# Substitutions in an antibody Fv against a NUDIX domain protein

A lysine on one strand of the target offered its positive charge to the antibody, amid aromatic side chains, arginines and proline-bearing loops. That target was a NUDIX domain-containing protein from Amycolatopsis. Every interface described here was a prediction, and every change in binding was computed rather than measured.

Target sequence: MIKESTATVFVFAQIDQAWNFGLIYHPRLKQWMNAGGHVENENTAEAAVREVLEETGRHVVLLRPPGLPLPAGYPVPEVARPWWMNELAVPADGHTPEPHIHVDHQYLAIAPDPTTSVAAPEHPFRWCRDADLGTLDIVADTKMLAAMLLPQMTQIAAAHGRAEAAQPAGGPRG

Starting Fv: VH: EVQLVESGGGLVQPGGSLRLSCEASEITENDDDSNWVRQAPGKGLEWVSIIIDEEFTKYADSVKGRFTISRDNSKNTMYLQMNSLRAEDTAVYYCARDDKHNGLAFWGQGTLVTVSS VL: QSVLTQPPSVSAAPGQKVTISCSGSSSIILLFDVSWYQQLPGTAPKLLIYDTNNRPSGIPDRFSGSKSGTSATLGITGLQTGDEADYYCGTHPDGHFNTVFGGGTKLTVL

Modelled complex:
């Protein structure tokens, strides 16, 4: 069975001092879900940022997951790591005309300008608070992770800020 | 059971404007999408526009820049503002919604728009 | 413009079986579910089949849907004079929000 790399992005923002989760509407599934898509001629972190921009019109900063840094002077550039990787069996779609597997690279990200108007978006987009997750028809795995992550976003964002402050000059950008 | 009722159709001259309304009998909240579909006399069905939530809209190329779809969820009502009307816009206009499946499950009775000098 | 092709008309006698085809490219028919609509004279369309082969509540089991390759089929058994109507197929192309309709098939019950 064909396996294809994909990137999925859980986009967060603070609005009125509360964390919100960004959702797009999938027209074929008729459900709300996170942004994402196929990795093309690019790495998975580049795909993550590109897919959010294309689908939501928003720029994001990828959050650094915990883990050991590469040694100083490592001879090749680091790619921002996903937080999780999963395999998802999917039906035939516009990219691959037979049933196949997505090797999905899941990123967390923050949108720094969540209330800025977006002209002509490719997908419907909605900010959703933890209390509102039950009011929308959200894809089940997306809903589970959003519910787990939203109460923790202050701690996750703070940990990312500390890791970025410790980053050597010329380190990777998210 | 959801019932959809269109209104606002009528006779208008080319270049004129009309505003169509579609009132729903209850809030379904089924993916928050609503459609306009039209049917010219003796012709088939043609999708016109969709609104999802209150802000996301898409239009058929034949109506882009002339038609504006909007929704007022407090009134359970969808609108189609039609400007710069042309003879080829003459049709029965239906509002339609899905029911979480790939198919338009709910249809109104339609409202006739006639664009003629 | 419709990219789904249906025969313009079909006919059969009461009690017989009839099929109505809906053909398109593999990027439309193979990849996406097909819906079917009945439009009785002077009325709005009514959903008969969703997701290729499922019936909404209230649609009798003599209406059926199937898909093979680049073609979808609506089957009607036990044909009744009240089935005389226009029938449309529809689908939802990938990456778009619009419903694409076939050109319609007039069913006459003789």
């Amino acid at each position: 069975m064909i396996k294809e790399s994909t990137a999925t992005v859980f986009v967060f923002a603070q609005i009125d001092q509360a964390w919100n989760f960004g959702l797009i509407y999938h027209p074929r599934l008729k459900q709300w879900m996170n942004a994402g898509g196929h990795v093309e001629n690019e790495n998975t972190a580049e795909a993550a940022v590109r897919e959010v921009l294309e689908e939501t019109g928003r720029h994001v900063v990828l959050l650094r997951p915990p883990g050991l840094p590469l040694p100083a002077g490592y001879p090749v550039p680091e790619v921002a790591r996903p937080w999780w990787m999963n395999e998802l069996a999917v039906p035939a779609d516009g990219h691959t005309p037979e049933p196949h597997i997505h090797v999905d690279h899941q990123y967390l990200a923050i949108a720094p300008d969540p209330t800025t108007s977006v002209a002509a978006p490719e997908h419907p987009f909605r900010w959703c608070r933890d209390a509102d997750l039950g009011t929308l028809d959200i894809v089940a795995d997306t809903k589970m992770l959003a519910a787990m992550l939203l109460p923790q976003m202050t701690q996750i964002a703070a940990a990312h800020g500390r890791a970025e402050a410790a980053q050597p000059a010329g380190g990777p950008r998210g | 059971e959801v019932q959809l009722v269109e209104s606002g159709g009528g006779l208008v001259q080319p270049g004129g404007s009309l505003r169509l309304s579609c009132e729903a009998s209850e809030i379904t909240e089924n993916d928050d999408d609503s459609n306009w579909v039209r049917q010219a006399p003796g012709k088939g069905l043609e999708w016109v526009s969709i609104i999802i939530d209150e802000e996301f809209t898409k239009y058929a190329d034949s109506v882009k820049g002339r038609f504006t779809i909007s929704r007022d969820n407090s009134k359970n009502t969808m609108y189609l503002q039609m400007n710069s009307l042309r003879a080829e816009d003459t049709a029965v206009y239906y509002c339609a919604r899905d029911d979480k499946h790939n198919g338009l499950a709910f249809w109104g009775q339609g409202t006739l728009v006639t664009v003629s000098s | 413009q419709s990219v789904l092709t249906q025969p313009p008309s079909v006919s059969a006698a009461p009690g017989q079986k009839v099929t109505i085809s809906c053909s398109g490219s593999s990027s439309i028919i193979l990849l996406f579910d097909v819906s079917w609509y009945q439009q009785l004279p002077g009325t709005a369309p009514k959903l008969l089949i969703y997701d290729t082969n499922n019936r909404p509540s209230g649609i009798p089991d003599r209406f059926s849907g199937s898909k093979s390759g680049t073609s979808a089929t609506l089957g009607i058994t036990g044909l009744q004079t009240g089935d005389e109507a226009d029938y449309y197929c529809g689908t939802h192309p990938d990456g778009h929000f619009n419903t694409v309709f076939g050109g319609g098939t007039k069913l006459t019950v003789l």

Antibody residues carry the prefix H: for the heavy chain or L: for the light chain, and target residues have no prefix. Numbering is sequential along each chain and follows no antibody scheme.

In the starting model, that lysine, Lys30, formed salt bridges with H:Asp33 in CDR-H1 and H:Asp98 in CDR-H3. From CDR-H2, H:Ile52 lay against Tyr25 and Pro124, H:Asp53 paired with Arg126, and H:Phe56 covered the loop from Pro121 to Pro124. In CDR-L1, L:Leu31 met Ala92, Asp93 and Pro97, while L:Phe32 leaned on Arg28. From CDR-L3, L:Phe97 reached Pro27, His123 and Pro124. Each variant was made from, and compared with, the best design so far, called the parent.

1. H:I52L with L:F32Y scored far below the parent. H:Ile52 had fitted against Tyr25 and Pro124, and L:Phe32 against Arg28. Both substitutions looked conservative, one moving a branch point and the other adding a hydroxyl, yet the variant could not be placed reliably on the target. There were therefore no new contacts to explain the result.

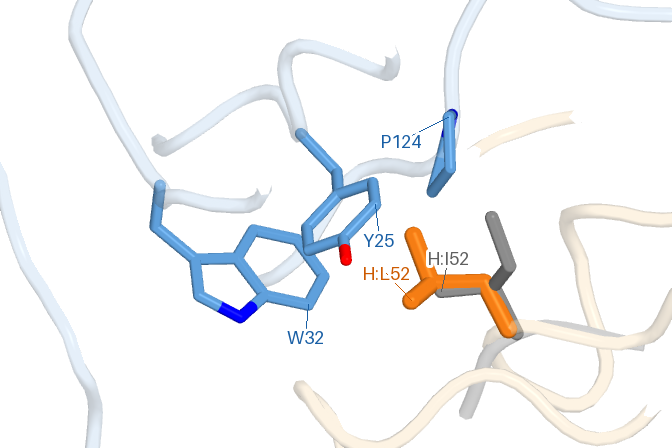
H:I52L is shown near Tyr25, Trp32 and Pro124, with the variant laid onto the parent's pose, the old side chain in gray, the new one in orange and target residues in blue. These views use one predicted model apiece and draw its polar contacts as dashes; the description keeps to bonds found in a majority of the models.

2. The combination of H:D53Q, H:N102D, L:L31Y and L:F97V was predicted to be strongly deleterious. It removed the charge facing Arg126, added an acid near Lys30, enlarged the residue beside Ala92 and took away the ring that met Pro27 and Pro124. No trustworthy binding arrangement emerged, and any of these changes could have contributed.

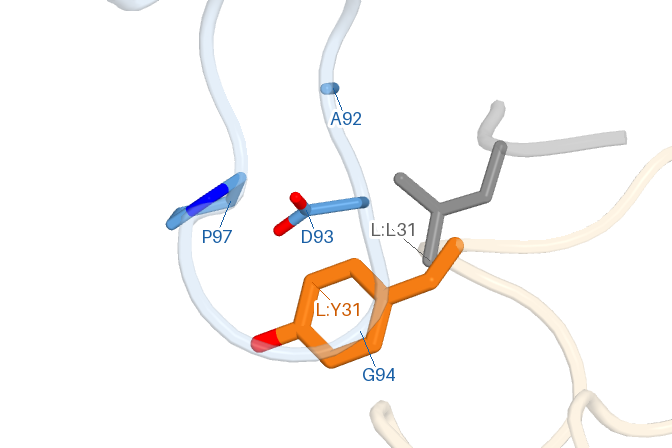
L:L31Y is shown beside Ala92, Asp93, Gly94 and Pro97.

3. With H:F56W and L:F97D, the design scored well below the parent. Both phenylalanines had rested against His123 and Pro124. The variant's position was too uncertain to interpret, but putting a carboxylate among proline rings plausibly carried a desolvation cost. The larger indole may also have fitted poorly.

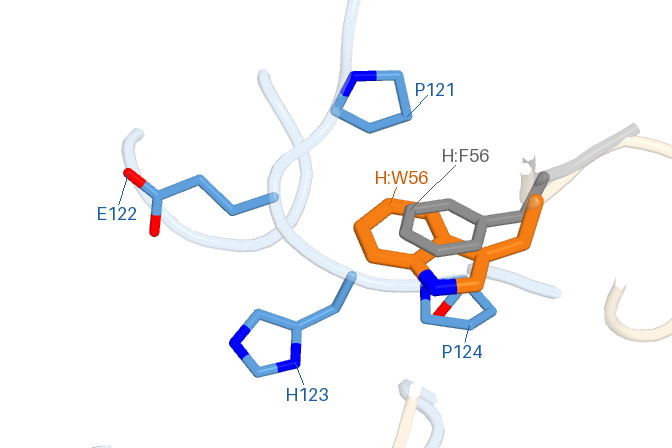
H:F56W, laid onto the parent's pose, is shown along Pro121, Glu122, His123 and Pro124.

4. The CDR-H1 pair H:D31I and H:D33E was predicted to be beneficial. H:Asp31 had only grazed Tyr25 and Asp137, whereas isoleucine settled against Tyr25 and Trp32, aromatic surfaces suited to a hydrocarbon side chain. H:Glu33, longer than aspartate by a methylene, kept the Lys30 salt bridge, lay against both Lys30 and Tyr25, and hydrogen-bonded to the tyrosine. Elsewhere, H:Asn102 gained a hydrogen bond to the Arg28 backbone, and L:Phe97 lost touch with His123. Neither substitution could take the credit alone, and both passed into the new parent.

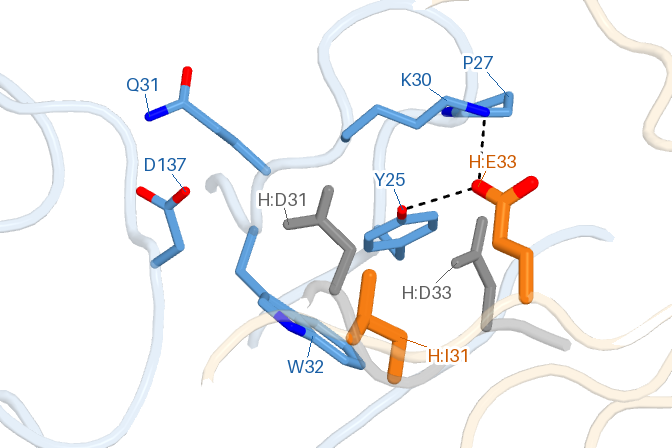
H:D31I and H:D33E are shown with target residues including Tyr25, Lys30, Trp32 and Asp137.

5. H:D98Y together with L:H96K scored above the parent. The tyrosine stayed against Lys30 but gave up the salt bridge, while L:Lys96 merely brushed Pro27, as the histidine had. H:Asn102 and L:His92 both gained contact with Arg28. That extra packing may have offset the lost charge pair, although the contacts at the substituted positions offered no clear explanation. This variant became the parent.

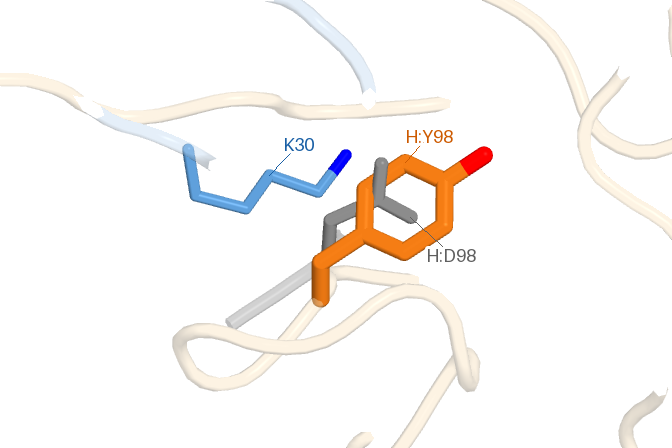
H:D98Y is shown next to Lys30.

6. Combining H:N102D with L:D94A was predicted to be deleterious. In CDR-H3, H:Asn102 had rested on Arg28 and hydrogen-bonded to its backbone, but aspartate made only glancing contact with Arg28 and Lys30. In CDR-L3, alanine removed the salt bridge between L:Asp94 and Arg28. Both changes thus loosened the modelled hold on the same arginine, a likely reason for the decline, and neither was kept.

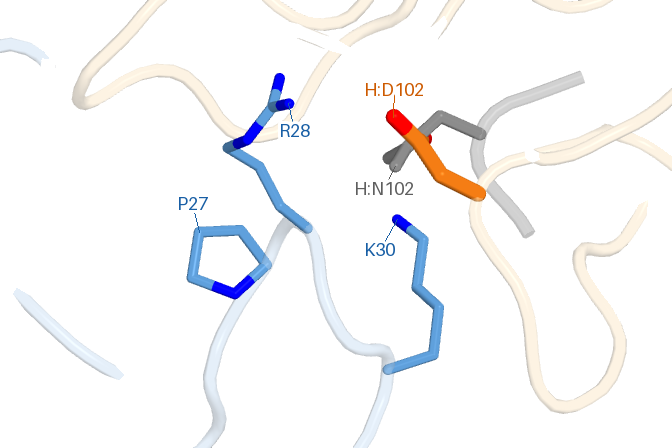
H:N102D is shown among Pro27, Arg28 and Lys30.

7. The variant carrying H:I52V, H:Y98D, L:H92L and L:F97W scored above its parent. L:Trp97 kept the phenylalanine's contacts with Pro27 and Pro124, extended to Tyr25 and His26, and formed hydrogen bonds with His123 and the Glu122 backbone. Tryptophan's broad ring and polar NH plausibly suited this partly polar surface. H:Asp98 restored its salt bridge to Lys30. H:Val52 kept Pro124 but left Tyr25, and L:Leu92 kept Pro27 but left Arg28. Around them, H:Lys58 gained contact with Glu122 and a hydrogen bond to the Pro121 backbone, and L:Phe32 reached Asp93. Meanwhile, H:Glu33 let go of Tyr25, and L:Asp94 lost its bridge to Arg28. The gain belonged to the set as a whole, and all four substitutions were carried forward.

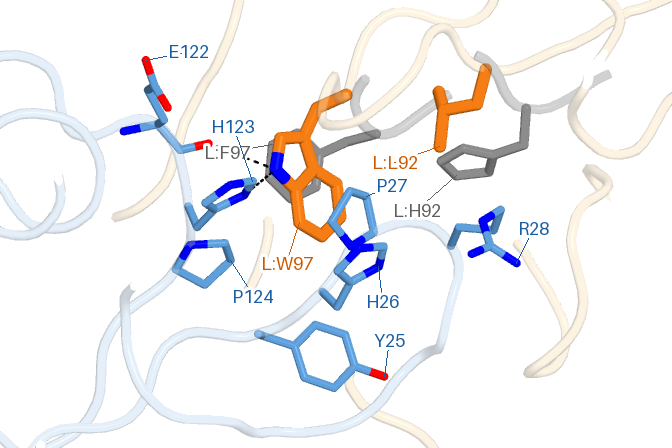
L:F97W and L:H92L are shown with Tyr25 through Arg28 and Glu122 through Pro124.

8. H:I31R and L:K96W together scored below the new parent. Arginine found no stable partner where isoleucine had met Tyr25 and Trp32, and the tryptophan, despite its size, still only skimmed Pro27. H:Asp32 and H:Glu33 picked up contacts with Tyr25, but H:Lys58 disengaged from Pro121 and Glu122, and H:Asp98 lost its salt bridge. A long, charged side chain seemed a poor replacement for compact hydrophobic packing.

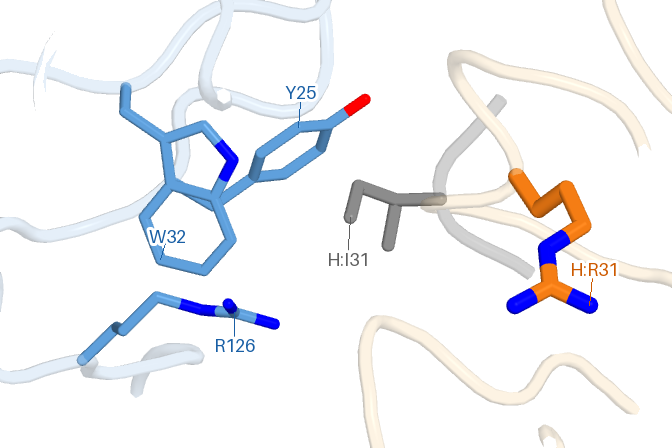
H:I31R is shown near Tyr25, Trp32 and Arg126.

9. A strongly deleterious effect was predicted for H:D53S, H:F56Y, L:I28P and L:F32W in combination. Serine abandoned the Arg126 salt bridge, and L:Trp32 kept Arg28 but lost Asp93 and Gly94. H:Tyr56 preserved the loop packing and added hydrogen bonds to the backbone of Pro121 and Glu122. L:Pro28, like the isoleucine before it, had no lasting target contact, though it may have altered CDR-L1. The H:Asp98 salt bridge also disappeared, along with some packing by H:Lys58 and H:Asn102. New hydrogen bonds were not enough to rescue this variant.

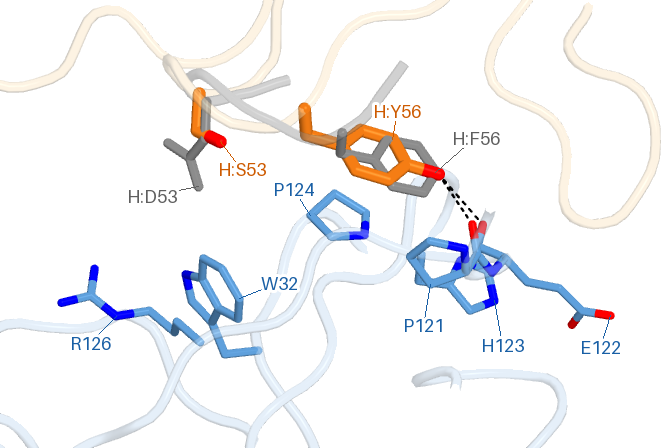
H:F56Y and H:D53S are shown with Trp32, Pro121 through Pro124, and Arg126.

10. H:E33Q paired with L:D94T scored far below the parent. Glutamine was about the size of glutamate but lacked its charge, and the Lys30 salt bridge gave way to faint contacts. L:Asp94 had lain against Gly94 and hydrogen-bonded to its backbone, whereas threonine held nothing steadily. The Fv shifted on the target, with L:Phe32 losing Asp93 and L:Trp97 losing His26 and His123. One or both acids may have helped to set its orientation.

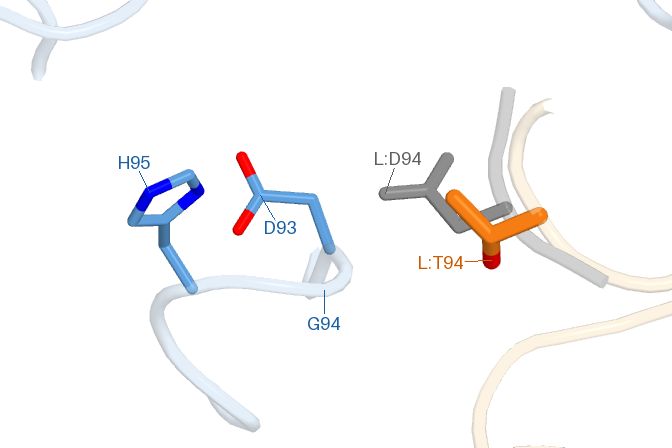
L:D94T is shown beside the target's Asp93, Gly94 and His95.

11. Taken together, H:F56L, H:H101D, L:L31Y and L:F32L were predicted to be highly deleterious. H:Leu56 no longer reached Pro121, and L:Leu32 retained only a trace of contact with Arg28. L:Tyr31 exchanged Pro97 for Ala92, Asp93 and Gly94, while H:Asp101 stayed at the fringe of Lys30. Some heavy-chain contacts appeared, including a hydrogen bond from H:Glu55 to the Phe125 backbone, but L:Trp97 lost His26 and His123. The leucines probably could not cover the surfaces that the flat rings had spanned.

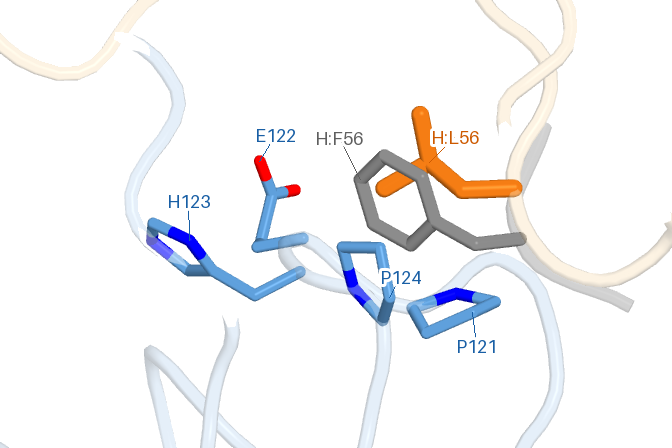
H:F56L is shown along the loop from Pro121 to Pro124.

12. The design with H:F56M and H:N102D scored far below the parent. Methionine kept His123 and Pro124 but left Pro121 and Glu122. H:Asp102 traded its packing and backbone hydrogen bond at Arg28 for a salt bridge. H:Lys58 likewise gained a salt bridge to Glu122 while losing its bond to the Pro121 backbone, and L:Trp97 lost its bond to His123. The new charge pairs apparently did not repay the lost packing and hydrogen bonds.

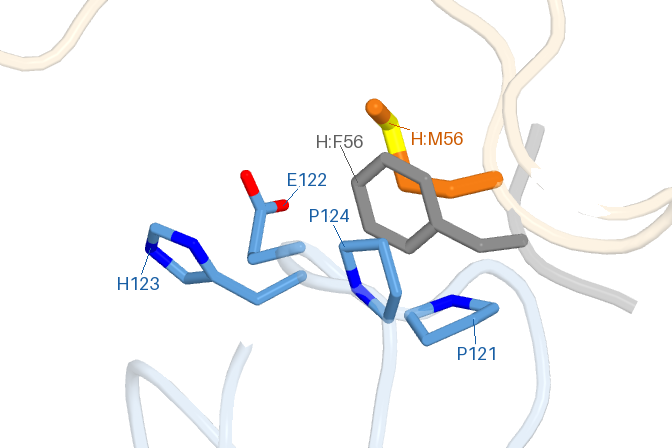
H:F56M is shown with Pro121, Glu122, His123 and Pro124.

13. For H:E33D, H:K100E, L:I28N and L:W97L, the predicted effect was severely deleterious. These shortened the acid facing Lys30, reversed a nearby charge, changed a noncontacting CDR-L1 residue and removed the indole that linked the Tyr25 region to the Pro124 loop. Losing that ring was a reasonable suspect, but without a dependable model of the complex the cause remained open.

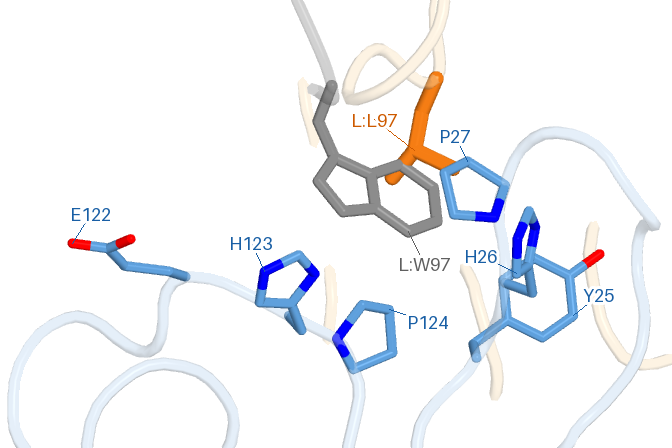
L:W97L is shown with Tyr25 through Pro27 and Glu122 through Pro124.

14. H:I31G with H:N102V scored below the parent. Glycine, lacking a side chain, left Tyr25 and Trp32 almost untouched. Valine still lay against Arg28, but the asparagine's hydrogen bond to the target backbone was gone. L:Asp94 regained its Arg28 salt bridge, while H:Asp98 lost its bridge to Lys30, and H:Lys58 and L:Trp97 also shed contacts. Either substitution could have accounted for the decline.

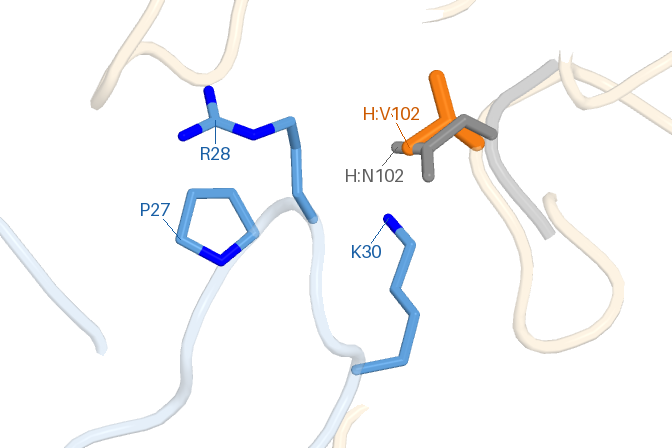
H:N102V is shown near Pro27, Arg28 and Lys30.

15. The pairing of H:I31L and L:G95A was predicted to be strongly deleterious. Leucine met Tyr25 and Trp32 as isoleucine had, and the alanine stayed at the margin of Pro27, Arg28 and His123. These local contacts did not explain so large a drop. The visible losses lay elsewhere, as H:Lys58 released Pro121 and Glu122 and H:Asn102 lost its bond to the Arg28 backbone.

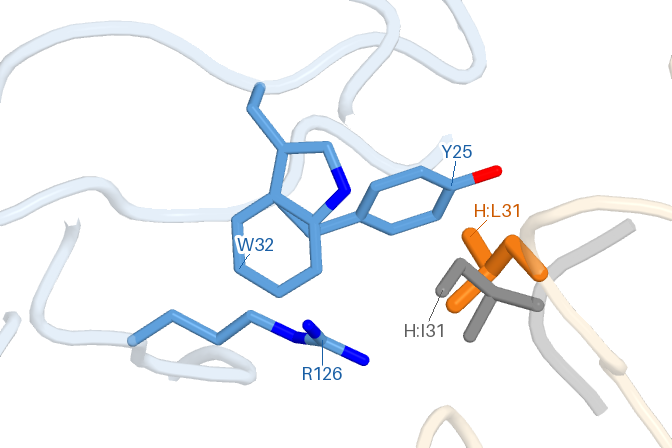
H:I31L is shown beside Tyr25, Trp32 and Arg126.

16. H:I31L, this time with L:K96L, scored well below the parent. H:Leu31 again retained its aromatic partners, and L:Leu96 hardly met Pro27, much like the lysine. H:Lys58 again came away from Pro121 and Glu122, and L:Trp97 lost His26. The repetition suggested that isoleucine's branching helped to seat the wider interface, although H:I31L was never tested alone.

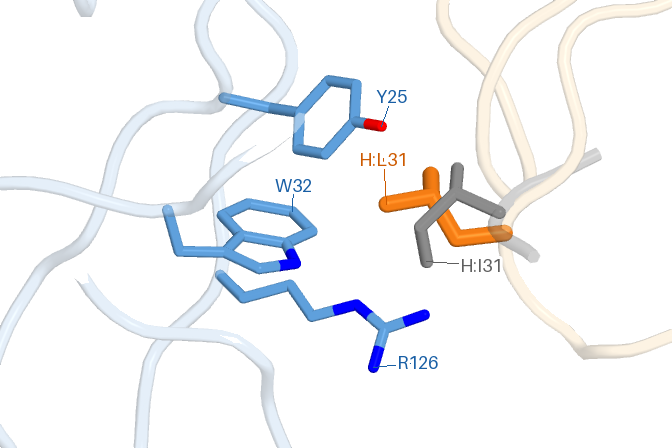
H:I31L in this variant is shown with Tyr25, Trp32 and Arg126.

17. Introducing H:F56T, H:D98R, L:I28R and L:G95L was predicted to be highly deleterious. A small polar residue replaced the ring along Pro121 to Pro124, and a positive charge replaced an acid paired with Lys30. The light-chain substitutions added bulk where there had been little or no contact. Lost packing and charge repulsion were plausible causes, but the variant had no credible placement against which to check them.

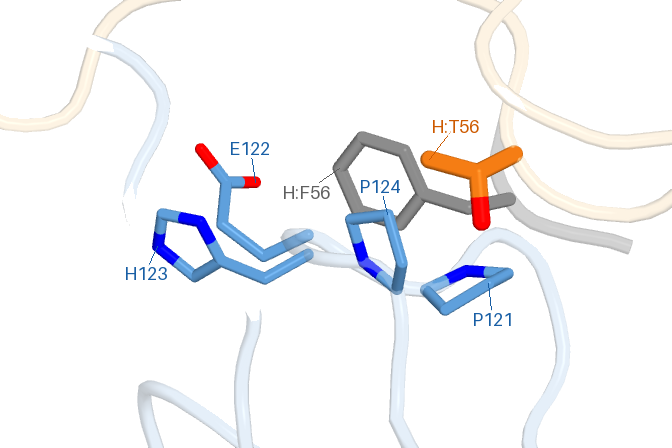
H:F56T is shown next to Pro121, Glu122, His123 and Pro124.

The best design overall was variant 7, which scored far above the starting Fv and had a confidently predicted interface. It carried H:D31I, H:D33E, H:I52V, L:H92L, L:H96K and L:F97W, with H:Asp98 back to its original identity.

Final Fv: VH: EVQLVESGGGLVQPGGSLRLSCEASEITENIDESNWVRQAPGKGLEWVSIIVDEEFTKYADSVKGRFTISRDNSKNTMYLQMNSLRAEDTAVYYCARDDKHNGLAFWGQGTLVTVSS VL: QSVLTQPPSVSAAPGQKVTISCSGSSSIILLFDVSWYQQLPGTAPKLLIYDTNNRPSGIPDRFSGSKSGTSATLGITGLQTGDEADYYCGTLPDGKWNTVFGGGTKLTVL

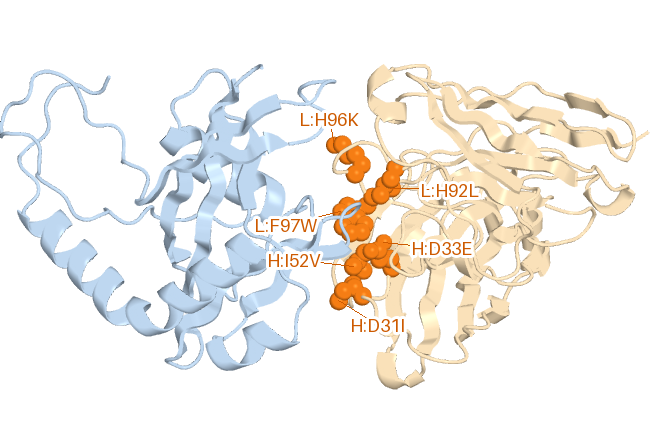
The whole final complex is shown with the target in pale blue, the binder in pale orange and the side chains that differ from the start as orange spheres.

So what did this target want from a binder? Because substitutions always came in groups, the answer at each position was an inference. The predictions favored an aromatic core, with L:Trp97 spanning Tyr25, Pro27 and Pro124, H:Phe56 along Pro121 to Pro124, and L:Phe32 against Arg28. Around it they favored compact hydrophobic residues, particularly H:Ile31 on Tyr25 and Trp32, accompanied by H:Val52, L:Leu31 and L:Leu92 against prolines.

Among polar groups, the predictions favored H:Glu33 facing Lys30 and H:Asp53 facing Arg126, along with hydrogen bonds to the target backbone from H:Lys58, H:Asn102 and L:Asp94. The acid at H:Asp98 appeared more negotiable, since tyrosine there also featured in an improved variant.

The predictions disfavored variants that replaced the core rings with nonaromatic side chains, neutralized H:Glu33 or H:Asp53, or exchanged H:Asn102, L:Asp94 or H:Ile31, the last even for leucine. On the whole, they favored preserving the fit of the rings and the bonds to the target backbone over adding a salt bridge at their expense.